Swapping side chains on a nanobody against a glutaredoxin domain

The target is a glutaredoxin domain-containing protein from Armatimonadota: MKILVYSTDWCSDCVRSKRLLKREGLVFQEIDIEEVPHSEDEMKVLNGGSRKIPTILIESESGRDILIEPSDPDLKSALNRHRTNG

The starting binder is a 118-residue nanobody: QVQLVESGGGLVQAGGSLRLSCVVSGSVSGINTMGWYRQAPGKQRELVAAILALDFTSYVDSVKGRFTISKDNAKKTVYLQMNSLKPEDTADYFCNLVQLGGPYRDVWGQGTQVTVSS

Computed backbone of the complex, before any changes:
Amino acid sequence: MKILVYSTDWCSDCVRSKRLLKREGLVFQEIDIEEVPHSEDEMKVLNGGSRKIPTILIESESGRDILIEPSDPDLKSALNRHRTNG
Amino acid sequence: QVQLVESGGGLVQAGGSLRLSCVVSGSVSGINTMGWYRQAPGKQRELVAAILALDFTSYVDSVKGRFTISKDNAKKTVYLQMNSLKPEDTADYFCNLVQLGGPYRDVWGQGTQVTVSS
């Protein structure tokens, strides 16, 4: 399972989602949309053209999920889908 | 240092296919992202397809199902396979590389023209 998070340092929703990922013992790559060139364009393509953070990509053998400003229950549900099947 | 050279553009009839290549020269360290952008006359440059961090792929909605981005690490090349081409795909296509970690690099190629006739 691989996890990519588009975020900023000041985003409280981003902090909450990253905290959940850390509690689950998961490694993830973070992209700061204010510091990494063109990463906001990347995020907008993923989430339908809006500046909505966090945007979280999860991929495994079971497929791919793109989560846009997810609640903790929705994030955990997605993580469970990818853990069970690889 | 790091340079990107695009090739594979040209004139093609609607419904046809082209494969663009972007060859990377120089040393790239750490995690990077690579993408294809396009710019039509009178429009802003837009992201078309990308290989993001951790090799996630992404596509703008207008090209989903028609374009495929891929890479060959041994050849240091990123490809854009463009199928079912439409006149609306006519643009200059540019390859971009952003190096993550260490010093950030943001490198562009010179572009390759794609013209789709009806």

Residues are numbered sequentially along each chain, not by an antibody scheme. The binder's CDR2 lies against target strands bearing Lys2, Leu4, Gln29, Leu57 and Arg64. CDR3 meets the target loop from Val36 to His38, while framework Leu47 rests on the helix carrying Glu42 and Val45. Every structure and every effect on binding here comes from computation, not experiment.

Each mutant is built on the best design so far, called the parent. Swapped residues always belong to the binder, and the partners they touch belong to the target.

We begin with F56V+N96F+L100V+D106L. Phe56 lies against target Lys2, Ile3, Leu4, Leu57 and Glu59, Asn96 grazes His38, Leu100 touches Val36, and Asp106 contacts Pro37 and hydrogen-bonds to His38. The mutant is predicted to be far worse than the parent. It finds no reliable binding position, perhaps because it gives up a broad aromatic surface and a hydrogen bond together.

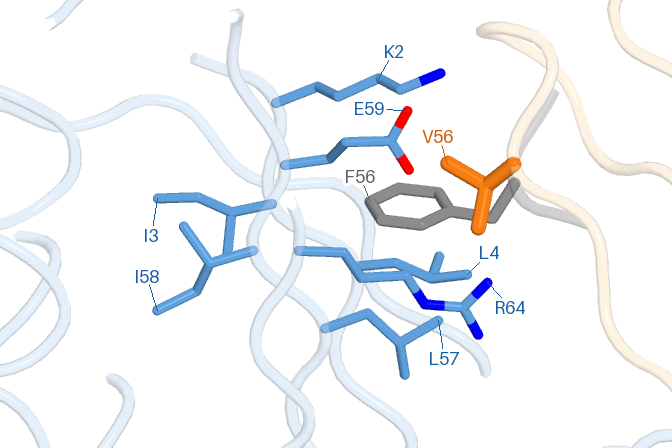
F56V laid onto the parent's pose near target Lys2, Leu4 and Leu57, with the old side chain gray, the new one orange and target residues blue. Only one of the repeated predictions is pictured each time, with dashes for its possible hydrogen bonds; the text follows the consensus of the predictions, so the two can differ.

L54V+F56L shrinks both Phe56 and Leu54, which touches target Lys2 and Gln29 and makes a backbone hydrogen bond to Lys2. When modeled, the complex is greatly destabilized. No convincing pose emerges, suggesting that hydrophobicity alone is not enough at these positions.

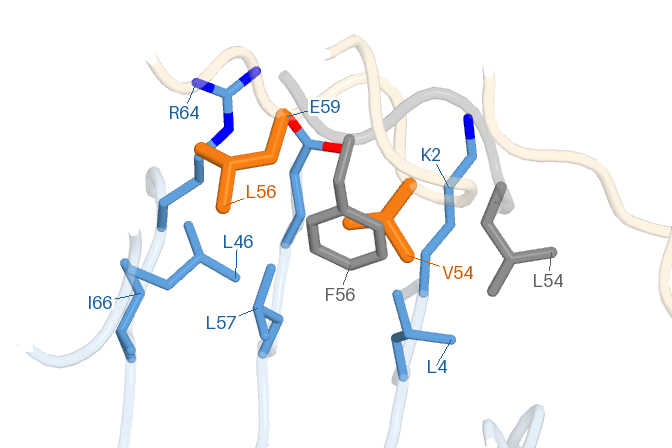
L54V and F56L with target Lys2, Leu4 and Leu57.

F56E+D106M replaces the ring on the target's strands and the aspartate bonded to its His38. The pair appears highly detrimental to predicted binding. The binder cannot be placed with confidence, and a carboxylate would plausibly be unwelcome between the target's leucines and Glu59.

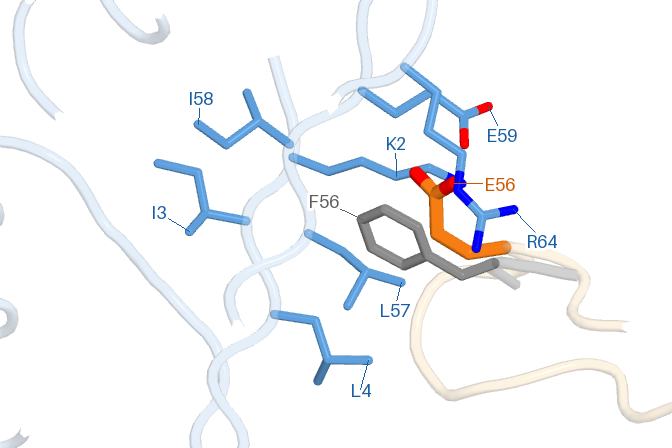
F56E laid onto the parent's pose beside target Leu4, Leu57 and Glu59.

L52M+L54I+S58K+Y59Q remodels CDR2. Leu52 sits against target Leu4, Glu42 and Leu46, and Leu54 against Lys2 and Gln29. Ser58 and Tyr59 brush Val45, with Ser58 also near Leu46. The predicted advantage goes to the parent by a wide margin. Without a trustworthy pose, no single swap can be blamed.

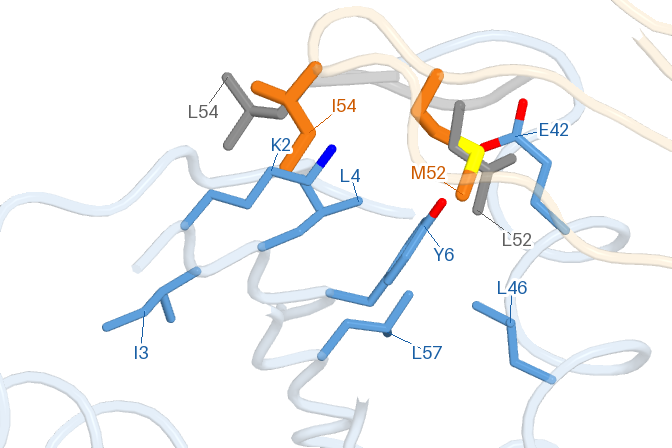
L52M and L54I laid onto the parent's pose near target Lys2, Leu4 and Leu46.

L52T+F56Y alters two residues that share target Leu4. Compared with the parent, this mutant is computed to be much worse. Its placement is uncertain, possibly because both swaps bring hydroxyls to a largely nonpolar patch.

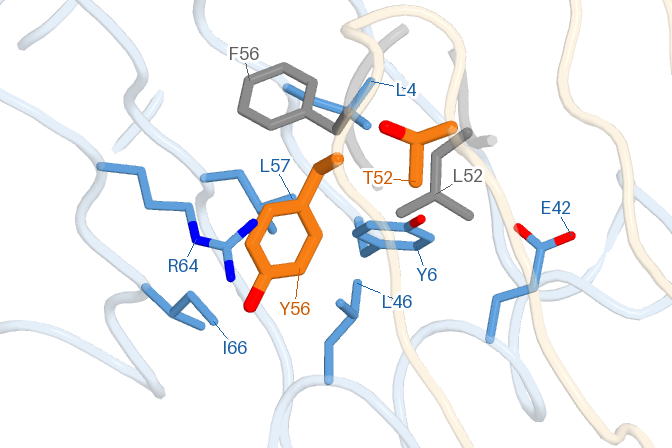
L52T and F56Y with target Leu4, Glu42, Leu46 and Leu57.

L54I+F56Y+Y59F+Y104V changes the two residues on target Lys2, along with Tyr59 near Val45 and Tyr104 on Val36. The modeled complex is strongly destabilized. Tyr56 shifts toward target Leu46 and Arg64, Ile54 takes up Leu4 and Leu57, and Val104 touches Pro37. The backbone hydrogen bonds from binder positions 54 and 57 both disappear, so CDR2 seems to have slipped out of place.

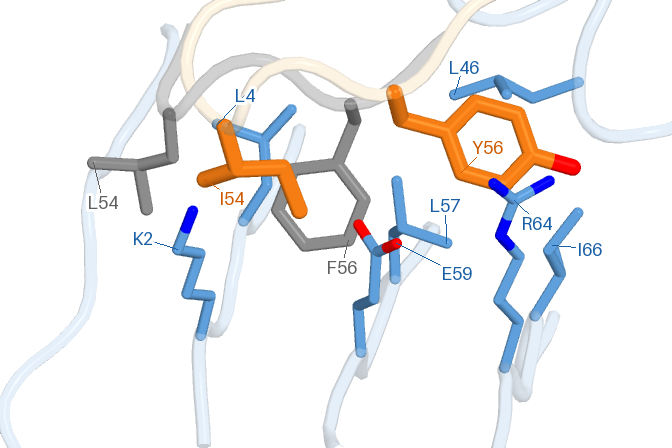
L54I and F56Y with target Lys2, Leu4, Leu57 and Arg64.

N32K+S58I changes Asn32 in CDR1, which has no lasting contact, and Ser58, which grazes target Val45 and Leu46. The pair appears beneficial to predicted binding, and the mutant becomes the parent. Lys32 hydrogen-bonds to the backbone of target Glu30 and lies along Ile31 and Val36. Ile58 covers Glu42, Val45 and Leu46, although binder Leu47 loses its hold on that helix. Either new foothold could explain the gain.

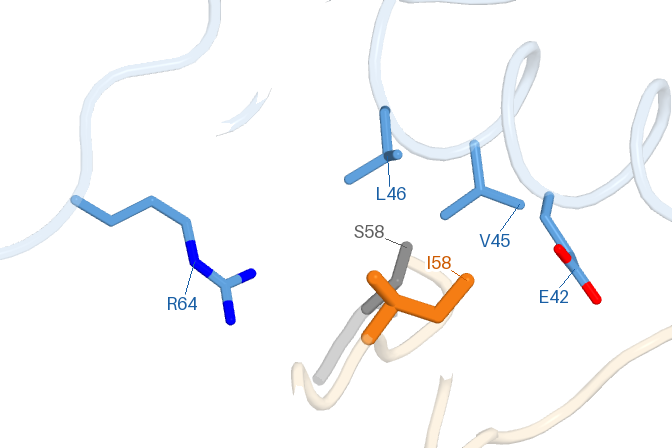
S58I beside target Glu42, Val45 and Leu46.

I58A+Y104I trims that isoleucine on the target helix and replaces Tyr104, which has no steady partner in this parent. The mutant has the predicted advantage, and both swaps carry forward. Ala58 keeps only target Leu46, while Ile104 reaches Pro37. Binder Leu47 regains Glu42 and Val45, and Ala53 touches Leu4. A smaller residue at 58 may let its neighbors settle closer.

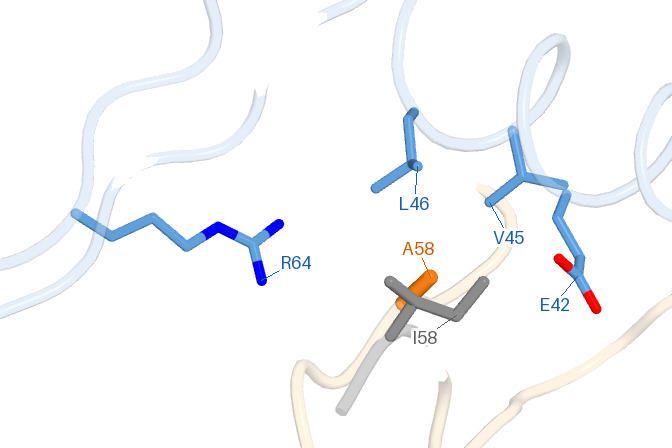
I58A beside target Glu42, Val45 and Leu46.

A53P+N96L+G101R+I104Y changes Ala53 on target Leu4, Asn96 at the edge of His38, the unengaged Gly101, and Ile104 on Pro37. The mutant is predicted to be better and becomes the parent. Pro53 spans target Leu4 and Ile31, Leu96 leans on His38, and binder Tyr37 gains a hydrogen bond to Asp41. Arg101 and the restored Tyr104 make no steady contact. Added nonpolar contact and a stiffer CDR2 are plausible reasons, though the swaps cannot be separated.

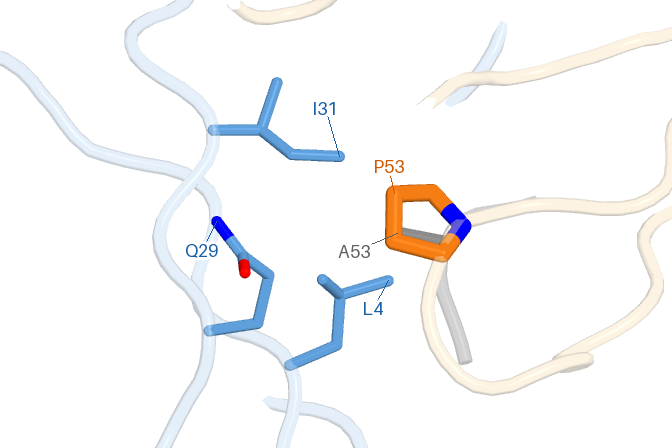
A53P with target Leu4, Gln29 and Ile31.

I31V+P53V+A58P+Y59F alters binder Ile31 on target Gln29, Pro53 on target Leu4 and Ile31, Ala58 on Leu46, and Tyr59 near Val45. Modeling shows a large loss of stability. Val31 loses its partner, Val53 keeps only Leu4, and binder Thr57 no longer bonds to Arg64. Pro58 adds Val45 and binder Tyr104 meets the target loop, but moving the proline may distort CDR2.

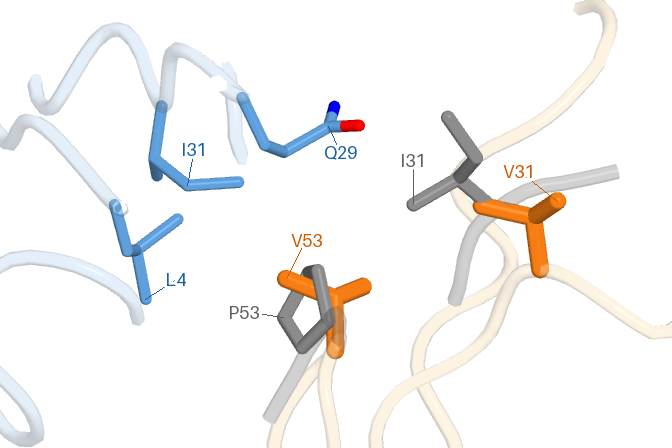
I31V and P53V with target Leu4, Gln29 and Ile31.

T33I+F56N+T57I+A58G changes Thr33, barely touching target Glu42, and three consecutive CDR2 residues. Phe56 now also reaches Arg64, Thr57 bonds to that arginine through its backbone, and Ala58 touches Leu46. The set appears very damaging to predicted binding. No dependable pose is found, and a small polar asparagine seems a poor substitute for the ring.

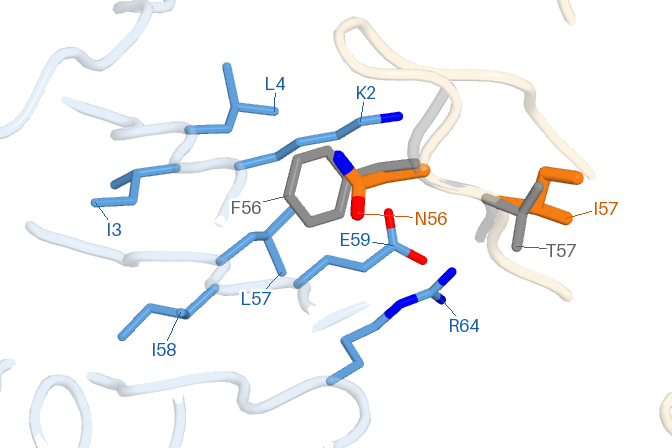
F56N and T57I with target Leu4, Leu57 and Arg64.

L52Y+D55E enlarges Leu52, on target Leu4 and Glu42, and Asp55, which skims Lys2. The prediction heavily favors the parent. Tyr52 hydrogen-bonds to target Tyr6 and Glu42, while Glu55 stays peripheral. Elsewhere, binder Tyr37 trades Asp41 for Glu42 and binder Ile31 leaves Gln29. The larger ring may win its hydrogen bonds by displacing the rest of the binder.

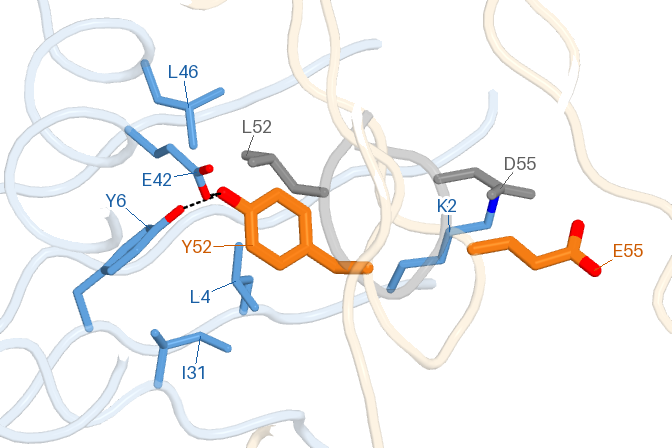
L52Y and D55E with target Lys2, Leu4, Tyr6 and Glu42.

L52T+P53T+V98K+D106L replaces the two CDR2 residues flanking target Leu4, plus Val98, which grazes the target loop, and Asp106, bonded to His38. The mutant is computed to be far worse than the parent. It has no credible pose, perhaps because both ends of the interface are disturbed at once.

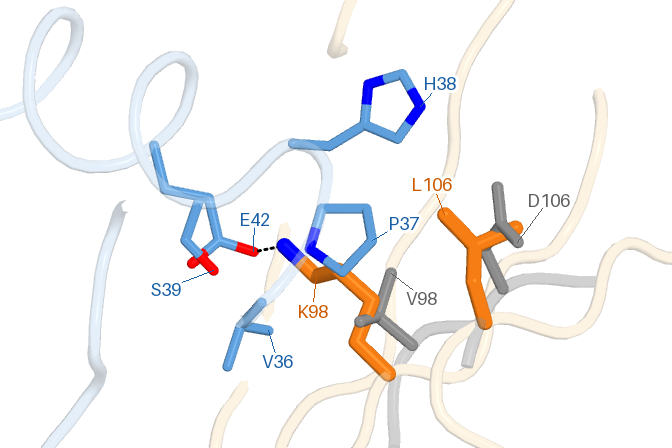
V98K and D106L with target Val36, Pro37 and His38.

L54I+F56I+L96K+V98A changes Leu54 and Phe56 on the target's strands, Leu96 on His38, and Val98 beside that loop. When modeled, the complex is destabilized. Ile54 preserves the leucine's contacts, but Ile56 loses target Ile3, Glu59 and Arg64. Lys96 forms a salt bridge with Glu42 and bonds to the Pro37 backbone, while binder Tyr37 loses Asp41. The new polar links apparently do not repay these losses.

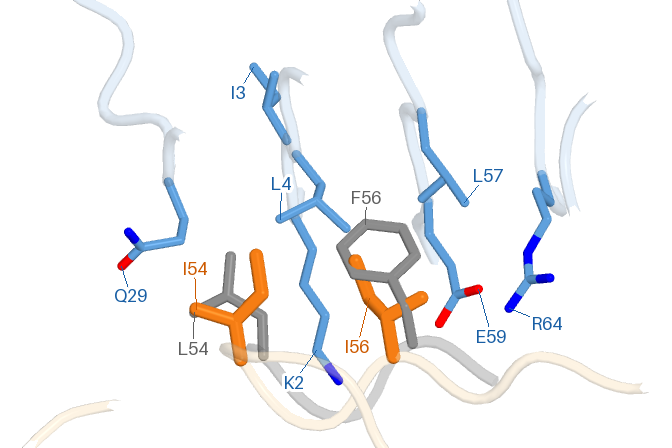
L54I and F56I with target Lys2, Leu4, Gln29 and Leu57.

I31R+T33W+L54M+A58I alters the binder's Ile31 and Leu54, both on target Gln29, along with Thr33 near Glu42 and Ala58 on Leu46. The combination looks severely detrimental to predicted binding. Yet Arg31 hydrogen-bonds to Gln29, Trp33 bonds to Glu42, Met54 retains the old contacts, and Ile58 covers more helix. Only the contact between binder Phe56 and Arg64 goes, so the contacts do not explain so large a drop.

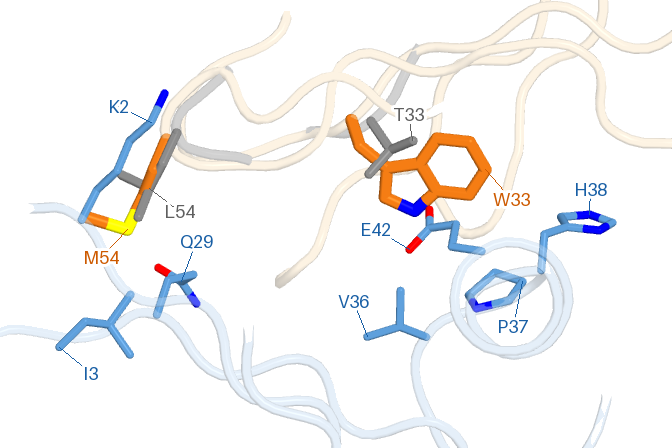
T33W and L54M with target Lys2, Gln29, His38 and Glu42.

I31L+L54Y again changes the two residues on target Gln29, including the one bonded to Lys2. The parent holds the predicted advantage. Leu31 keeps Gln29, and Tyr54 adds Ile3, which binder Phe56 loses. The backbone hydrogen bond to Lys2 also vanishes, suggesting that the ring sits awkwardly along this strand.

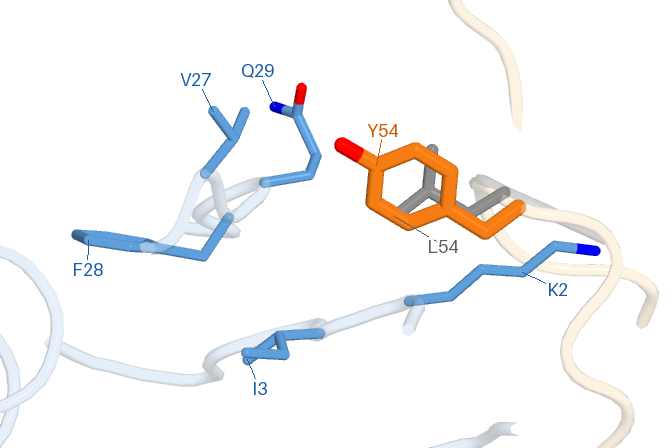
L54Y with target Lys2, Ile3 and Gln29.

L54D+F56K puts charges in place of the two hydrophobic residues around target Lys2. The mutant is predicted to be much worse, with no settled pose. Pairing with target Lys2 and Glu59 is conceivable, but probably cannot offset the lost nonpolar surface and the cost of shedding water.

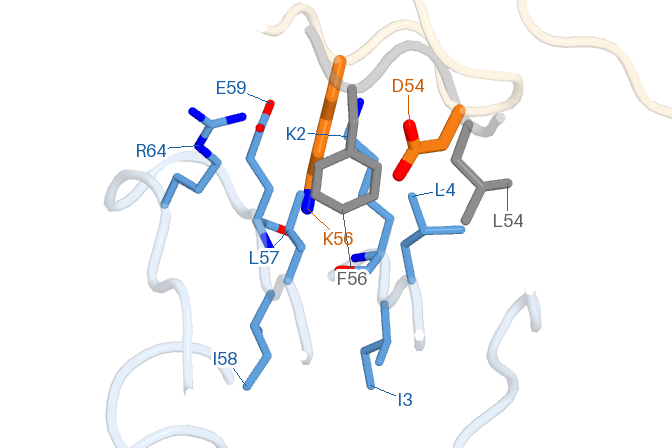
L54D and F56K laid onto the parent's pose near target Lys2, Leu4 and Glu59.

I31N+D55Y+L100W+D106N changes binder Ile31 on target Gln29, Asp55 near Lys2, Leu100 on Gln29 and Val36, and Asp106 on Pro37 and His38. The modeled complex becomes less stable. Asn31 hydrogen-bonds to Gln29, Tyr55 stays peripheral, and Asn106 keeps the His38 bond but not the close packing. Trp100 reaches target Ile31 as binder Pro53 loses both Ile31 and Leu4, so the indole may be crowding the proline out.

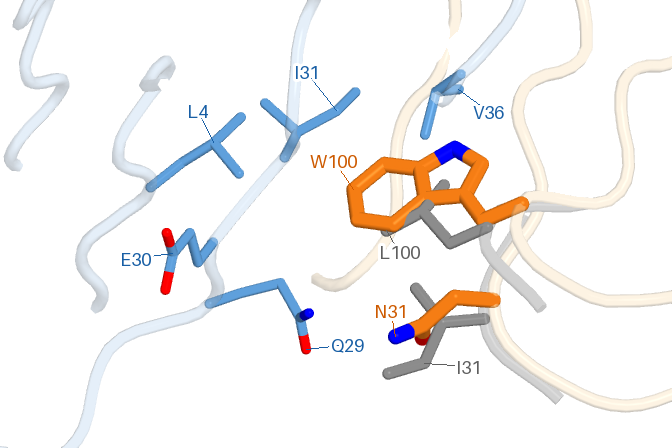
I31N and L100W with target Leu4, Gln29, Ile31 and Val36.

L54M+Y59W swaps Leu54, on target Lys2 and Gln29, and Tyr59, which skims Val45. The pair appears inconsequential for predicted binding, and the parent stays. Met54 keeps the contacts and the backbone hydrogen bond, while Trp59 remains at the rim. Binder Pro53 loses Leu4 and Phe56 loses Arg64 without evident cost. A flexible methionine can apparently stand in for this leucine.

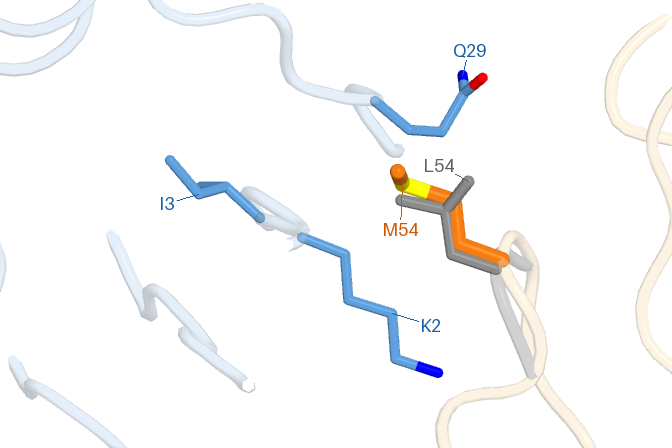
L54M with target Lys2, Ile3 and Gln29.

The best design overall carries N32K+A53P+S58A+N96L+G101R. It has a confidently modeled interface and is predicted to bind far better than the start: QVQLVESGGGLVQAGGSLRLSCVVSGSVSGIKTMGWYRQAPGKQRELVAAILPLDFTAYVDSVKGRFTISKDNAKKTVYLQMNSLKPEDTADYFCLLVQLRGPYRDVWGQGTQVTVSS

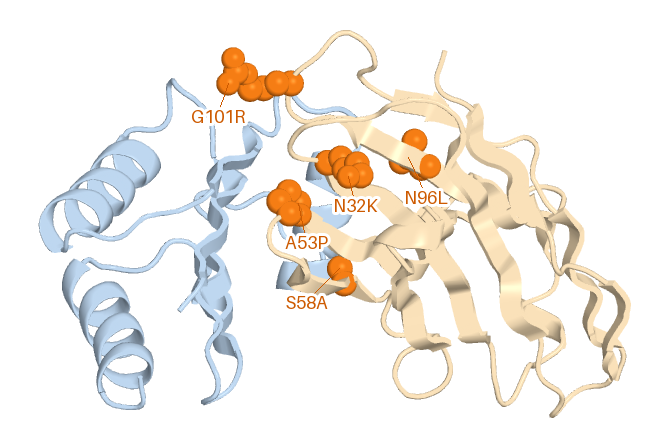
The final complex, with the target pale blue, the binder pale orange and side chains that differ from the start as orange spheres.

For this target, the predictions favor a hydrophobic CDR2 on the strands. Keep Phe56 over target Leu4 and Leu57, and Leu52 between Leu4 and Glu42. Every mutant replacing either fares worse, although neither is changed alone. They also favor proline at 53 and leucine or methionine at 54, with the backbone hydrogen bonds to target Lys2 and Arg64 intact.

Along the target helix, the best model has a small alanine at 58, with binder Leu47 and Tyr37 making contact nearby. At the target loop, it has Leu100 on Val36 and Leu96, Asp106 and Trp108 around His38. Binder Lys32 and Arg101 arrive in improved mutants but have no steady contact in the final model, so their value is uncertain. The predictions argue against charged or small polar residues at 52, 54 and 56, and against bulky swaps that add hydrogen bonds while unseating their neighbors.